A proline in a loop of the target lay at the heart of the site, with three nanobody side chains gathered around its ring. The target was the UPF0235 protein MMAR_2910 from Actinomycetes.

Target sequence: MTDIVVVRVKPGSRKGPLVETGSDAELTIYVRERAVDGKANEAAARLLAAHLQLPRSRVELVAGATSRLKRFRVER

Starting nanobody (VHH): QVQLVESGGGLVQPGGSLRLSCAASGFNSGFNSRPYMGWFRQAPGQGLEAVAAIIGPEGYLYYADSVKGRFTISRDNSKNTLYLQMNSLRAEDTAVYYCAALPLNYYNPLGSEWYWGQGTLVTVSS

Modelled complex:
Amino acid sequence: MTDIVVVRVKPGSRKGPLVETGSDAELTIYVRERAVDGKANEAAARLLAAHLQLPRSRVELVAGATSRLKRFRVER
Amino acid sequence: QVQLVESGGGLVQPGGSLRLSCAASGFNSGFNSRPYMGWFRQAPGQGLEAVAAIIGPEGYLYYADSVKGRFTISRDNSKNTLYLQMNSLRAEDTAVYYCAALPLNYYNPLGSEWYWGQGTLVTVSS
Repeated sequence: MTDIVVVRVKPGSRKGPLVETGSDAELTIYVRERAVDGKANEAAARLLAAHLQLPRSRVELVAGATSRLKRFRVER
Repeated sequence: QVQLVESGGGLVQPGGSLRLSCAASGFNSGFNSRPYMGWFRQAPGQGLEAVAAIIGPEGYLYYADSVKGRFTISRDNSKNTLYLQMNSLRAEDTAVYYCAALPLNYYNPLGSEWYWGQGTLVTVSS
């Protein structure tokens, strides 16, 4: 089953790695990595996979590489 | 019900060591490598900081830069317990330390929020 999950990513955060679920099931993902060279994107993907209890390979960034609001394809 | 109970905090001199434990109960199949398990801390007047974590089924290890080489996170799945070995402690490590975990259950946006312990105080002082 393939879904698109939209998350807000906050890079360079001392709170990260952490996932917070907001109202309406909105996800905010805090990562310690800064938004350089895709490091924050990779950290966010890893943490999203852990949050969904999936292997890292089942999560792929599909939009928002340079945006704080990111779309991931998730294969369950 | 998932419960997390921290222990092992206390008063220690700079350069000393402590081992924190976080006993978990209510997980369906224990501490296998799938859930996030981690330690966070909050010093007086400071925001929450992630200290160390074991992330995902691959067991990826995270450490904050301020603790690398001094702290070691580990877990014992047979005892459903997460550990933080803290060596070479410094005054700036003084904080309340919290254990946090994601449940092992299936994805649930409202229930996927992390479970937290009540915290254990670590004071590093002469």

All structures were computed, and each outcome came from comparing predicted interfaces rather than from measurement. Numbering ran sequentially along each chain, not by an antibody scheme.

The proline, target P17, met binder Y36 in CDR1 and I55 and Y62 in CDR2. Beside it, target L18 lay against binder F40, W114 and W116, while binder framework residue E49 formed salt bridges with target R14 and R32. Each candidate carried substitutions in the binder and was compared with the reference, the best design so far, initially the starting nanobody.

## Candidate 1

P57Y/E58Y/N105Q/E113L was predicted to diminish binding. In CDR2, E58 had hydrogen-bonded to the backbone of target R56, and P57 had grazed target L54. The two CDR3 residues had made only light contacts. Adjacent tyrosines may have crowded the CDR2 edge, but the candidate could not be placed reliably, so its new contacts were unknown.

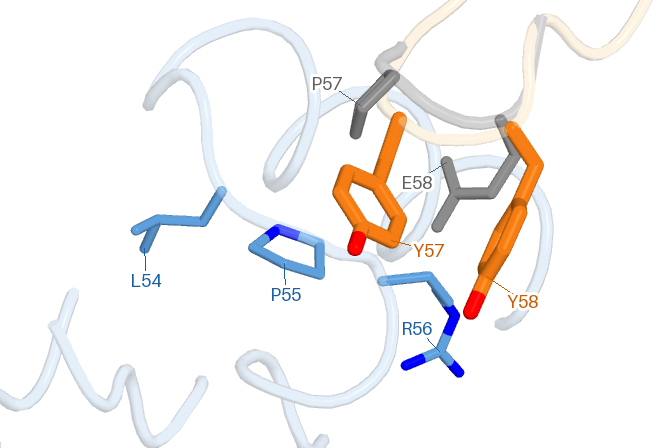
P57Y and E58Y overlaid on the reference pose near target L54, P55 and R56, with old side chains gray, new ones orange and target residues blue. Throughout, dashed lines are the polar contacts of just the one model drawn; only those that persist from model to model count as bonds in the text.

## Candidate 2

Y36W/G111S diminished predicted binding. Y36 had rested against target P17 and L47 and hydrogen-bonded to the P17 backbone, whereas G111 in CDR3 had no stable partner. The new pose was uncertain, but tryptophan is larger and lacks the hydroxyl, so it may have fitted less well.

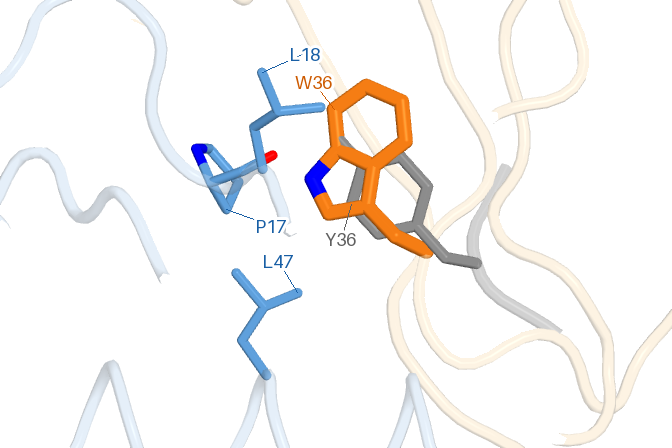
Y36W overlaid on the reference pose beside target P17, L18 and L47.

## Candidate 3

With A53Y/Y60E, both in CDR2, binding was predicted to diminish. Y60 had lain against target R46, and A53 had made no lasting contact. No dependable pose emerged. Although glutamate complements arginine's charge, it may have been a poor replacement for the broad face of a ring.

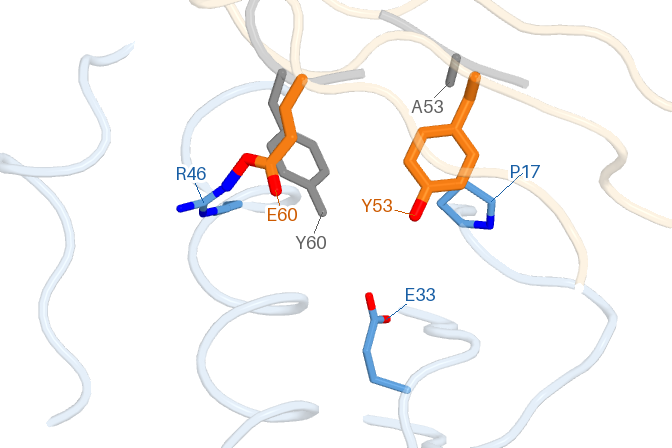
A53Y and Y60E with target P17, E33 and R46.

## Candidate 4

G56W/Y107F/P109H/S112K was expected to diminish binding. Binder G56, P109 and S112 had brushed target A50, T21 and H51, respectively, while Y107 had no steady partner. Larger side chains at those three margins may have lacked room, though the modelled complex was too uncertain to tell.

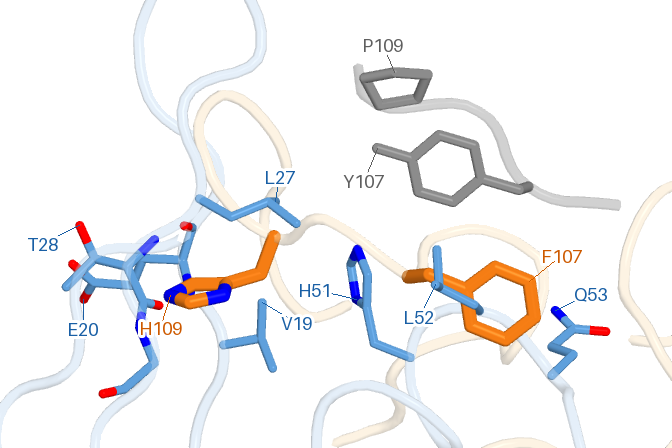
P109H and Y107F superposed on the reference pose, near target residues including V19, H51 and Q53.

## Candidate 5

P109Y/W114D diminished modelled binding. In CDR3, W114 had covered target L18 and V19, and P109 had just reached target T21. The candidate's position was unresolved, but putting a small, charged aspartate against a hydrophobic patch was a plausible cost.

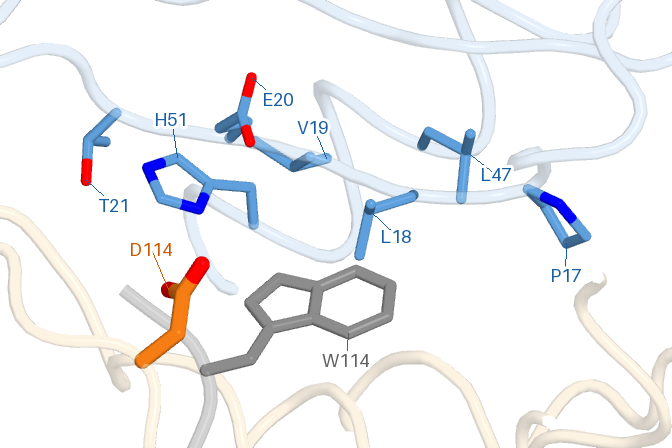
W114D among target P17, L18, V19, L47 and H51.

## Candidate 6

For G56V/L102S, the prediction was diminished binding. L102 in CDR3 had leaned on target H51, and G56 in CDR2 had skimmed target A50. Serine offers less nonpolar surface and valine restricts the backbone more than glycine. Either could have mattered, and there was no reliable pose to inspect.

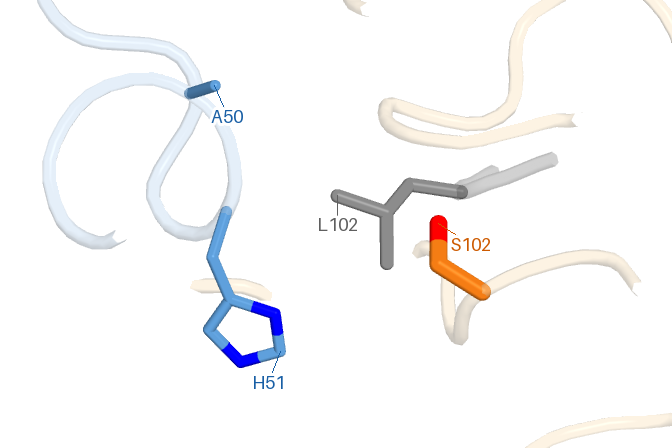
L102S beside target A50 and H51.

## Candidate 7

Y60D/P109M was predicted to diminish binding. It replaced the ring that had met target R46 and the proline near target T21, leaving the new contacts undetermined. As in candidate 3, an acid at binder position 60 accompanied a loss, though again alongside another substitution.

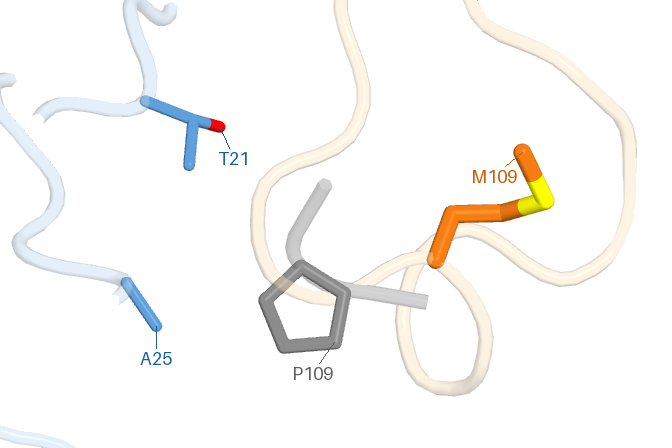
P109M overlaid on the reference pose near target T21 and A25.

## Candidate 8

Y36Q/I55L/P57I/E58N diminished computed binding. Binder Y36 and I55 had both touched target P17, P57 had grazed target L54, and E58 had bonded to the backbone of target R56. Reshaping two of P17's partners at once may have loosened the fit, although no trustworthy pose was available to show it.

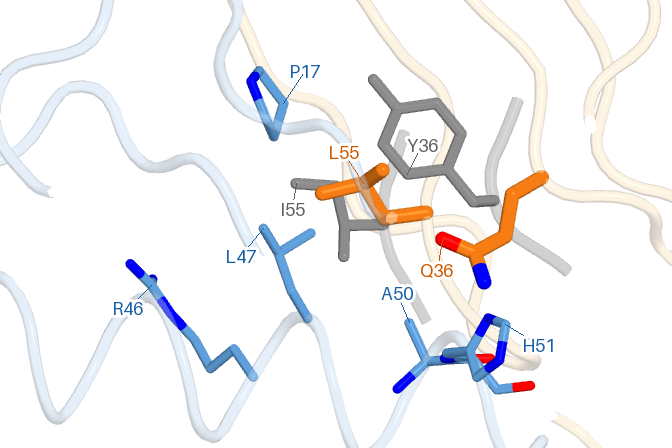
Y36Q and I55L with target P17, R46, L47, A50 and H51.

## Candidate 9

With Y36I/L102N, predicted binding diminished. Isoleucine could not supply the side-chain hydrogen bond that Y36 had made to target P17, and asparagine put a polar group where L102 had met target H51. Both were plausible costs, but the binder's placement remained uncertain.

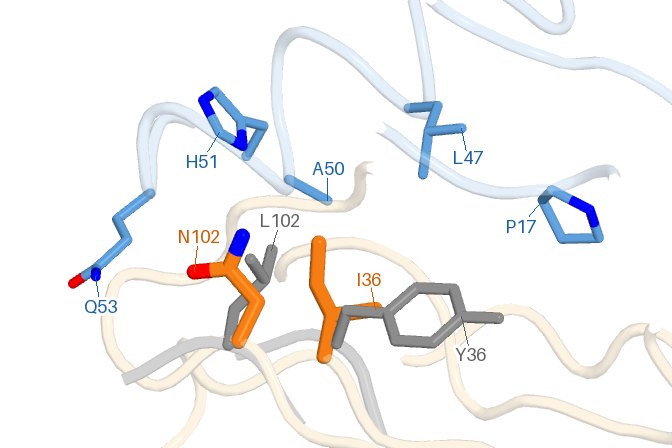
Y36I and L102N superposed on the reference pose near target P17, L47, A50, H51 and Q53.

## Candidate 10

I55Y/Y107D was expected to diminish binding. Of the two original residues, only I55 had a steady partner, target P17. Tyrosine may have been too bulky there, or the new charge may have disturbed CDR3. The complex was not modelled with confidence.

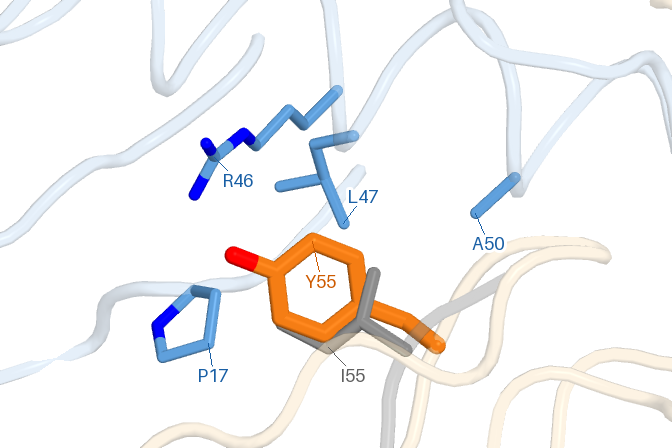
I55Y beside target P17, R46, L47 and A50.

## Candidate 11

L102A/P109L diminished modelled binding. Alanine shortened the side chain that had reached target H51, while leucine removed a proline's backbone constraint near target T21. Lost packing or a looser CDR3 could have explained the result, though the new contacts could not be assigned.

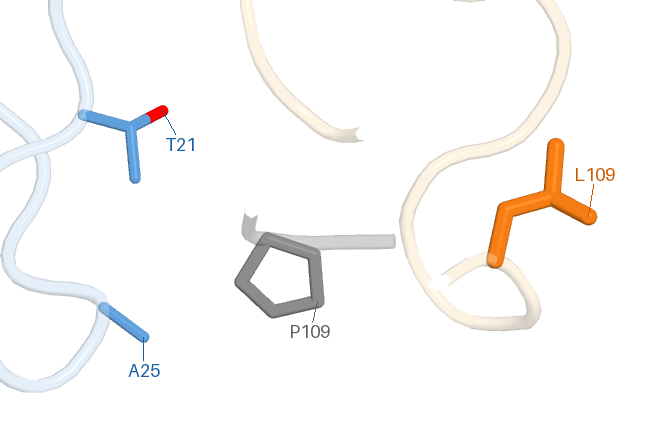
P109L overlaid on the reference pose beside target T21 and A25.

## Candidate 12

For R34Y/Y60R/Y62D/S112D, binding was predicted to diminish. Y62 had lain against target P17 and R32, hydrogen-bonding to the latter, and Y60 had met target R46. Binder R34 and S112 had been marginal contacts. The pose became uncertain, perhaps because two rings were removed and a positive charge was introduced near target R46.

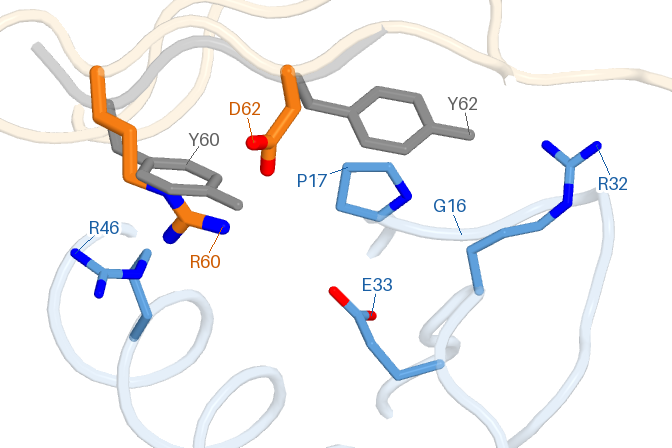
Y62D and Y60R superposed on the reference pose near target G16, P17, R32, E33 and R46.

## Candidate 13

P35T/P57I/N105Y/Y107F was predicted to boost binding greatly, and all four substitutions passed into the new reference. Where P57 had only grazed target L54, I57 nestled against both L54 and P55. Binder I55 also gained contact with target R46. T35 and F107, like their predecessors, had no steady partner, and Y105 merely brushed target Q53 as N105 had.

A branched hydrophobic side chain covering a nonpolar patch was the most visible explanation. However, P57I was never tested alone, and it had also been part of the unsuccessful candidate 8.

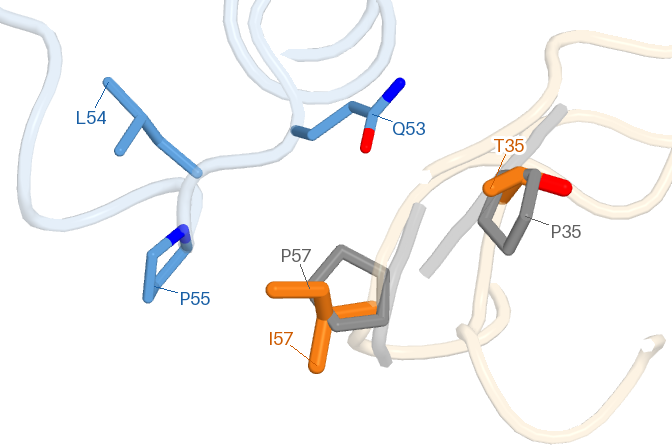
P57I and P35T with target Q53, L54 and P55.

## Candidate 14

Y62V/Y106F sharply diminished predicted binding against the new reference. V62 kept contact with target P17 but no longer reached R32, and F106 lost a faint contact with target Q53. Binder A50 gained packing with target G16 and a hydrogen bond from its backbone to target R32, while binder W114 lost target L18 and L47. The shorter valine may have let the interface shift, although Y106F could have contributed.

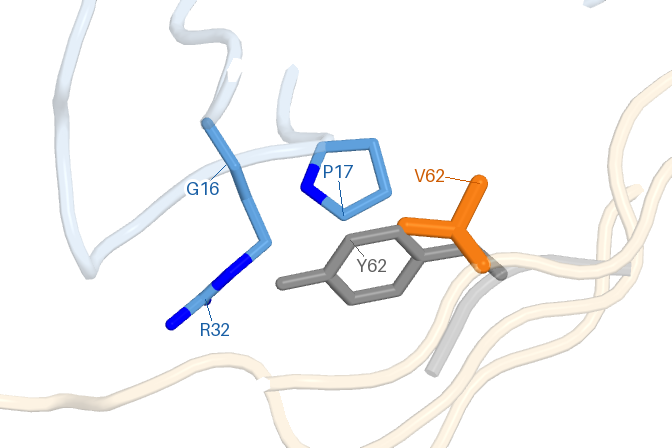
Y62V beside target G16, P17 and R32.

## Candidate 15

With Y60Q/S112Q, binding was expected to diminish greatly. In the reference, Y60 lay against target R46 and S112 hydrogen-bonded to target Q53. Glutamine may have offered too little flat surface at the first position and too much length at the second, but no reliable pose supported either idea.

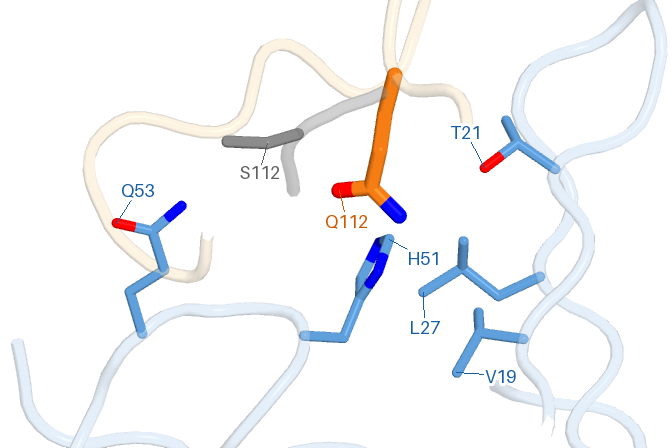
S112Q overlaid on the reference pose near target V19, T21, L27, H51 and Q53.

## Candidate 16

L102S/P103R/L104G/P109L, all in CDR3, diminished computed binding. S102 lost target H51, and G104 kept only glancing contacts where leucine had provided packing and a backbone hydrogen bond with target Q53. R103 preserved its own backbone bond to that residue. L109 traded a backbone hydrogen bond to target R76 for contact with target A25.

Elsewhere, binder Y105 gained a backbone-to-backbone bond with target H51, and binder W114 lost target L47. Removing the two original leucines may have outweighed the gains.

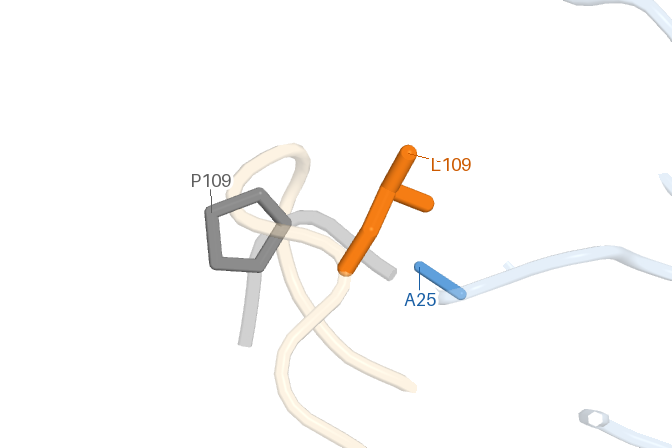
P109L beside target A25, with the reference binder overlaid on the new pose.

## Candidate 17

G56D/W114M was predicted to diminish binding severely. W114 in the reference spanned target L18, V19 and L47 and hydrogen-bonded to H51. Methionine lacks both the broad ring and its NH donor, while aspartate added charge where G56 had skimmed target A50. Either might have been responsible, and the new pose was unresolved.

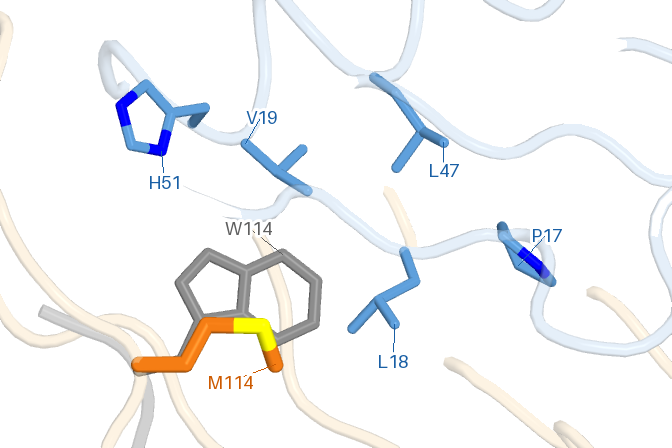
W114M among target P17, L18, V19, L47 and H51.

## Candidate 18

P103N/Y105N gave a large predicted boost to binding and became the reference. Position 105 returned to its starting asparagine and still only brushed target Q53. N103 also touched Q53 lightly, losing the backbone hydrogen bond that proline had made, and binder W114 lost target L47. These contact changes did not explain the gain.

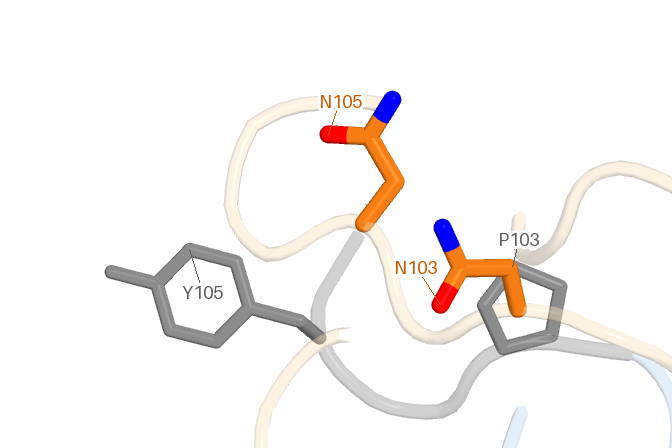
P103N and Y105N, with no target residue close enough to be drawn.

## The resulting design

Candidate 18 was the best overall and was predicted to bind far better than the start, from which it differed by P35T/P57I/P103N/Y107F.

Final sequence: QVQLVESGGGLVQPGGSLRLSCAASGFNSGFNSRTYMGWFRQAPGQGLEAVAAIIGIEGYLYYADSVKGRFTISRDNSKNTLYLQMNSLRAEDTAVYYCAALNLNYFNPLGSEWYWGQGTLVTVSS

In its confidently modelled interface, binder T35 lay against target A50 and Q53 and hydrogen-bonded to that alanine's backbone. Binder L110 touched target A25 and bonded through its backbone to target H51, while binder S112 hydrogen-bonded to target H51 and Q53.

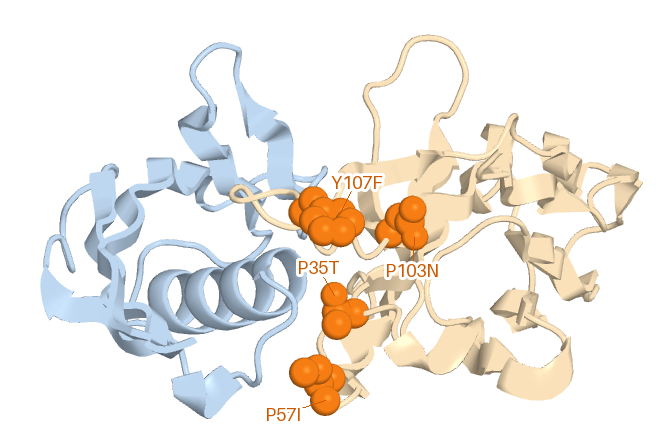
The whole final complex, with the target pale blue, the binder pale orange and side chains that differ from the start as orange spheres.

## What the predictions favored

The predictions favored aromatic and hydrophobic cover for target P17, L18 and V19. On the binder, that meant a hydrogen-bonding tyrosine at 36, isoleucine at 55, a tyrosine at 62 that also reached target R32, and tryptophan at 114. Framework F40 and W116 added cover, and E49 paired with target R14 and R32, though these were never varied.

Around that core, the favored binder offered isoleucine at 57 to target L54 and P55, glutamate at 58 to the backbone of target R56, and tyrosine at 60 to target R46. Small hydroxyl side chains at 35 and 112, with leucine at 104, met the target stretch from A50 to Q53.

The predictions disfavored candidates that replaced binder Y36, Y60, Y62 or W114, enlarged G56 or S112, or made L102 smaller or polar. That included trading tyrosines for acids opposite target arginines. Because every candidate combined substitutions, these preferences remained inferences about individual positions.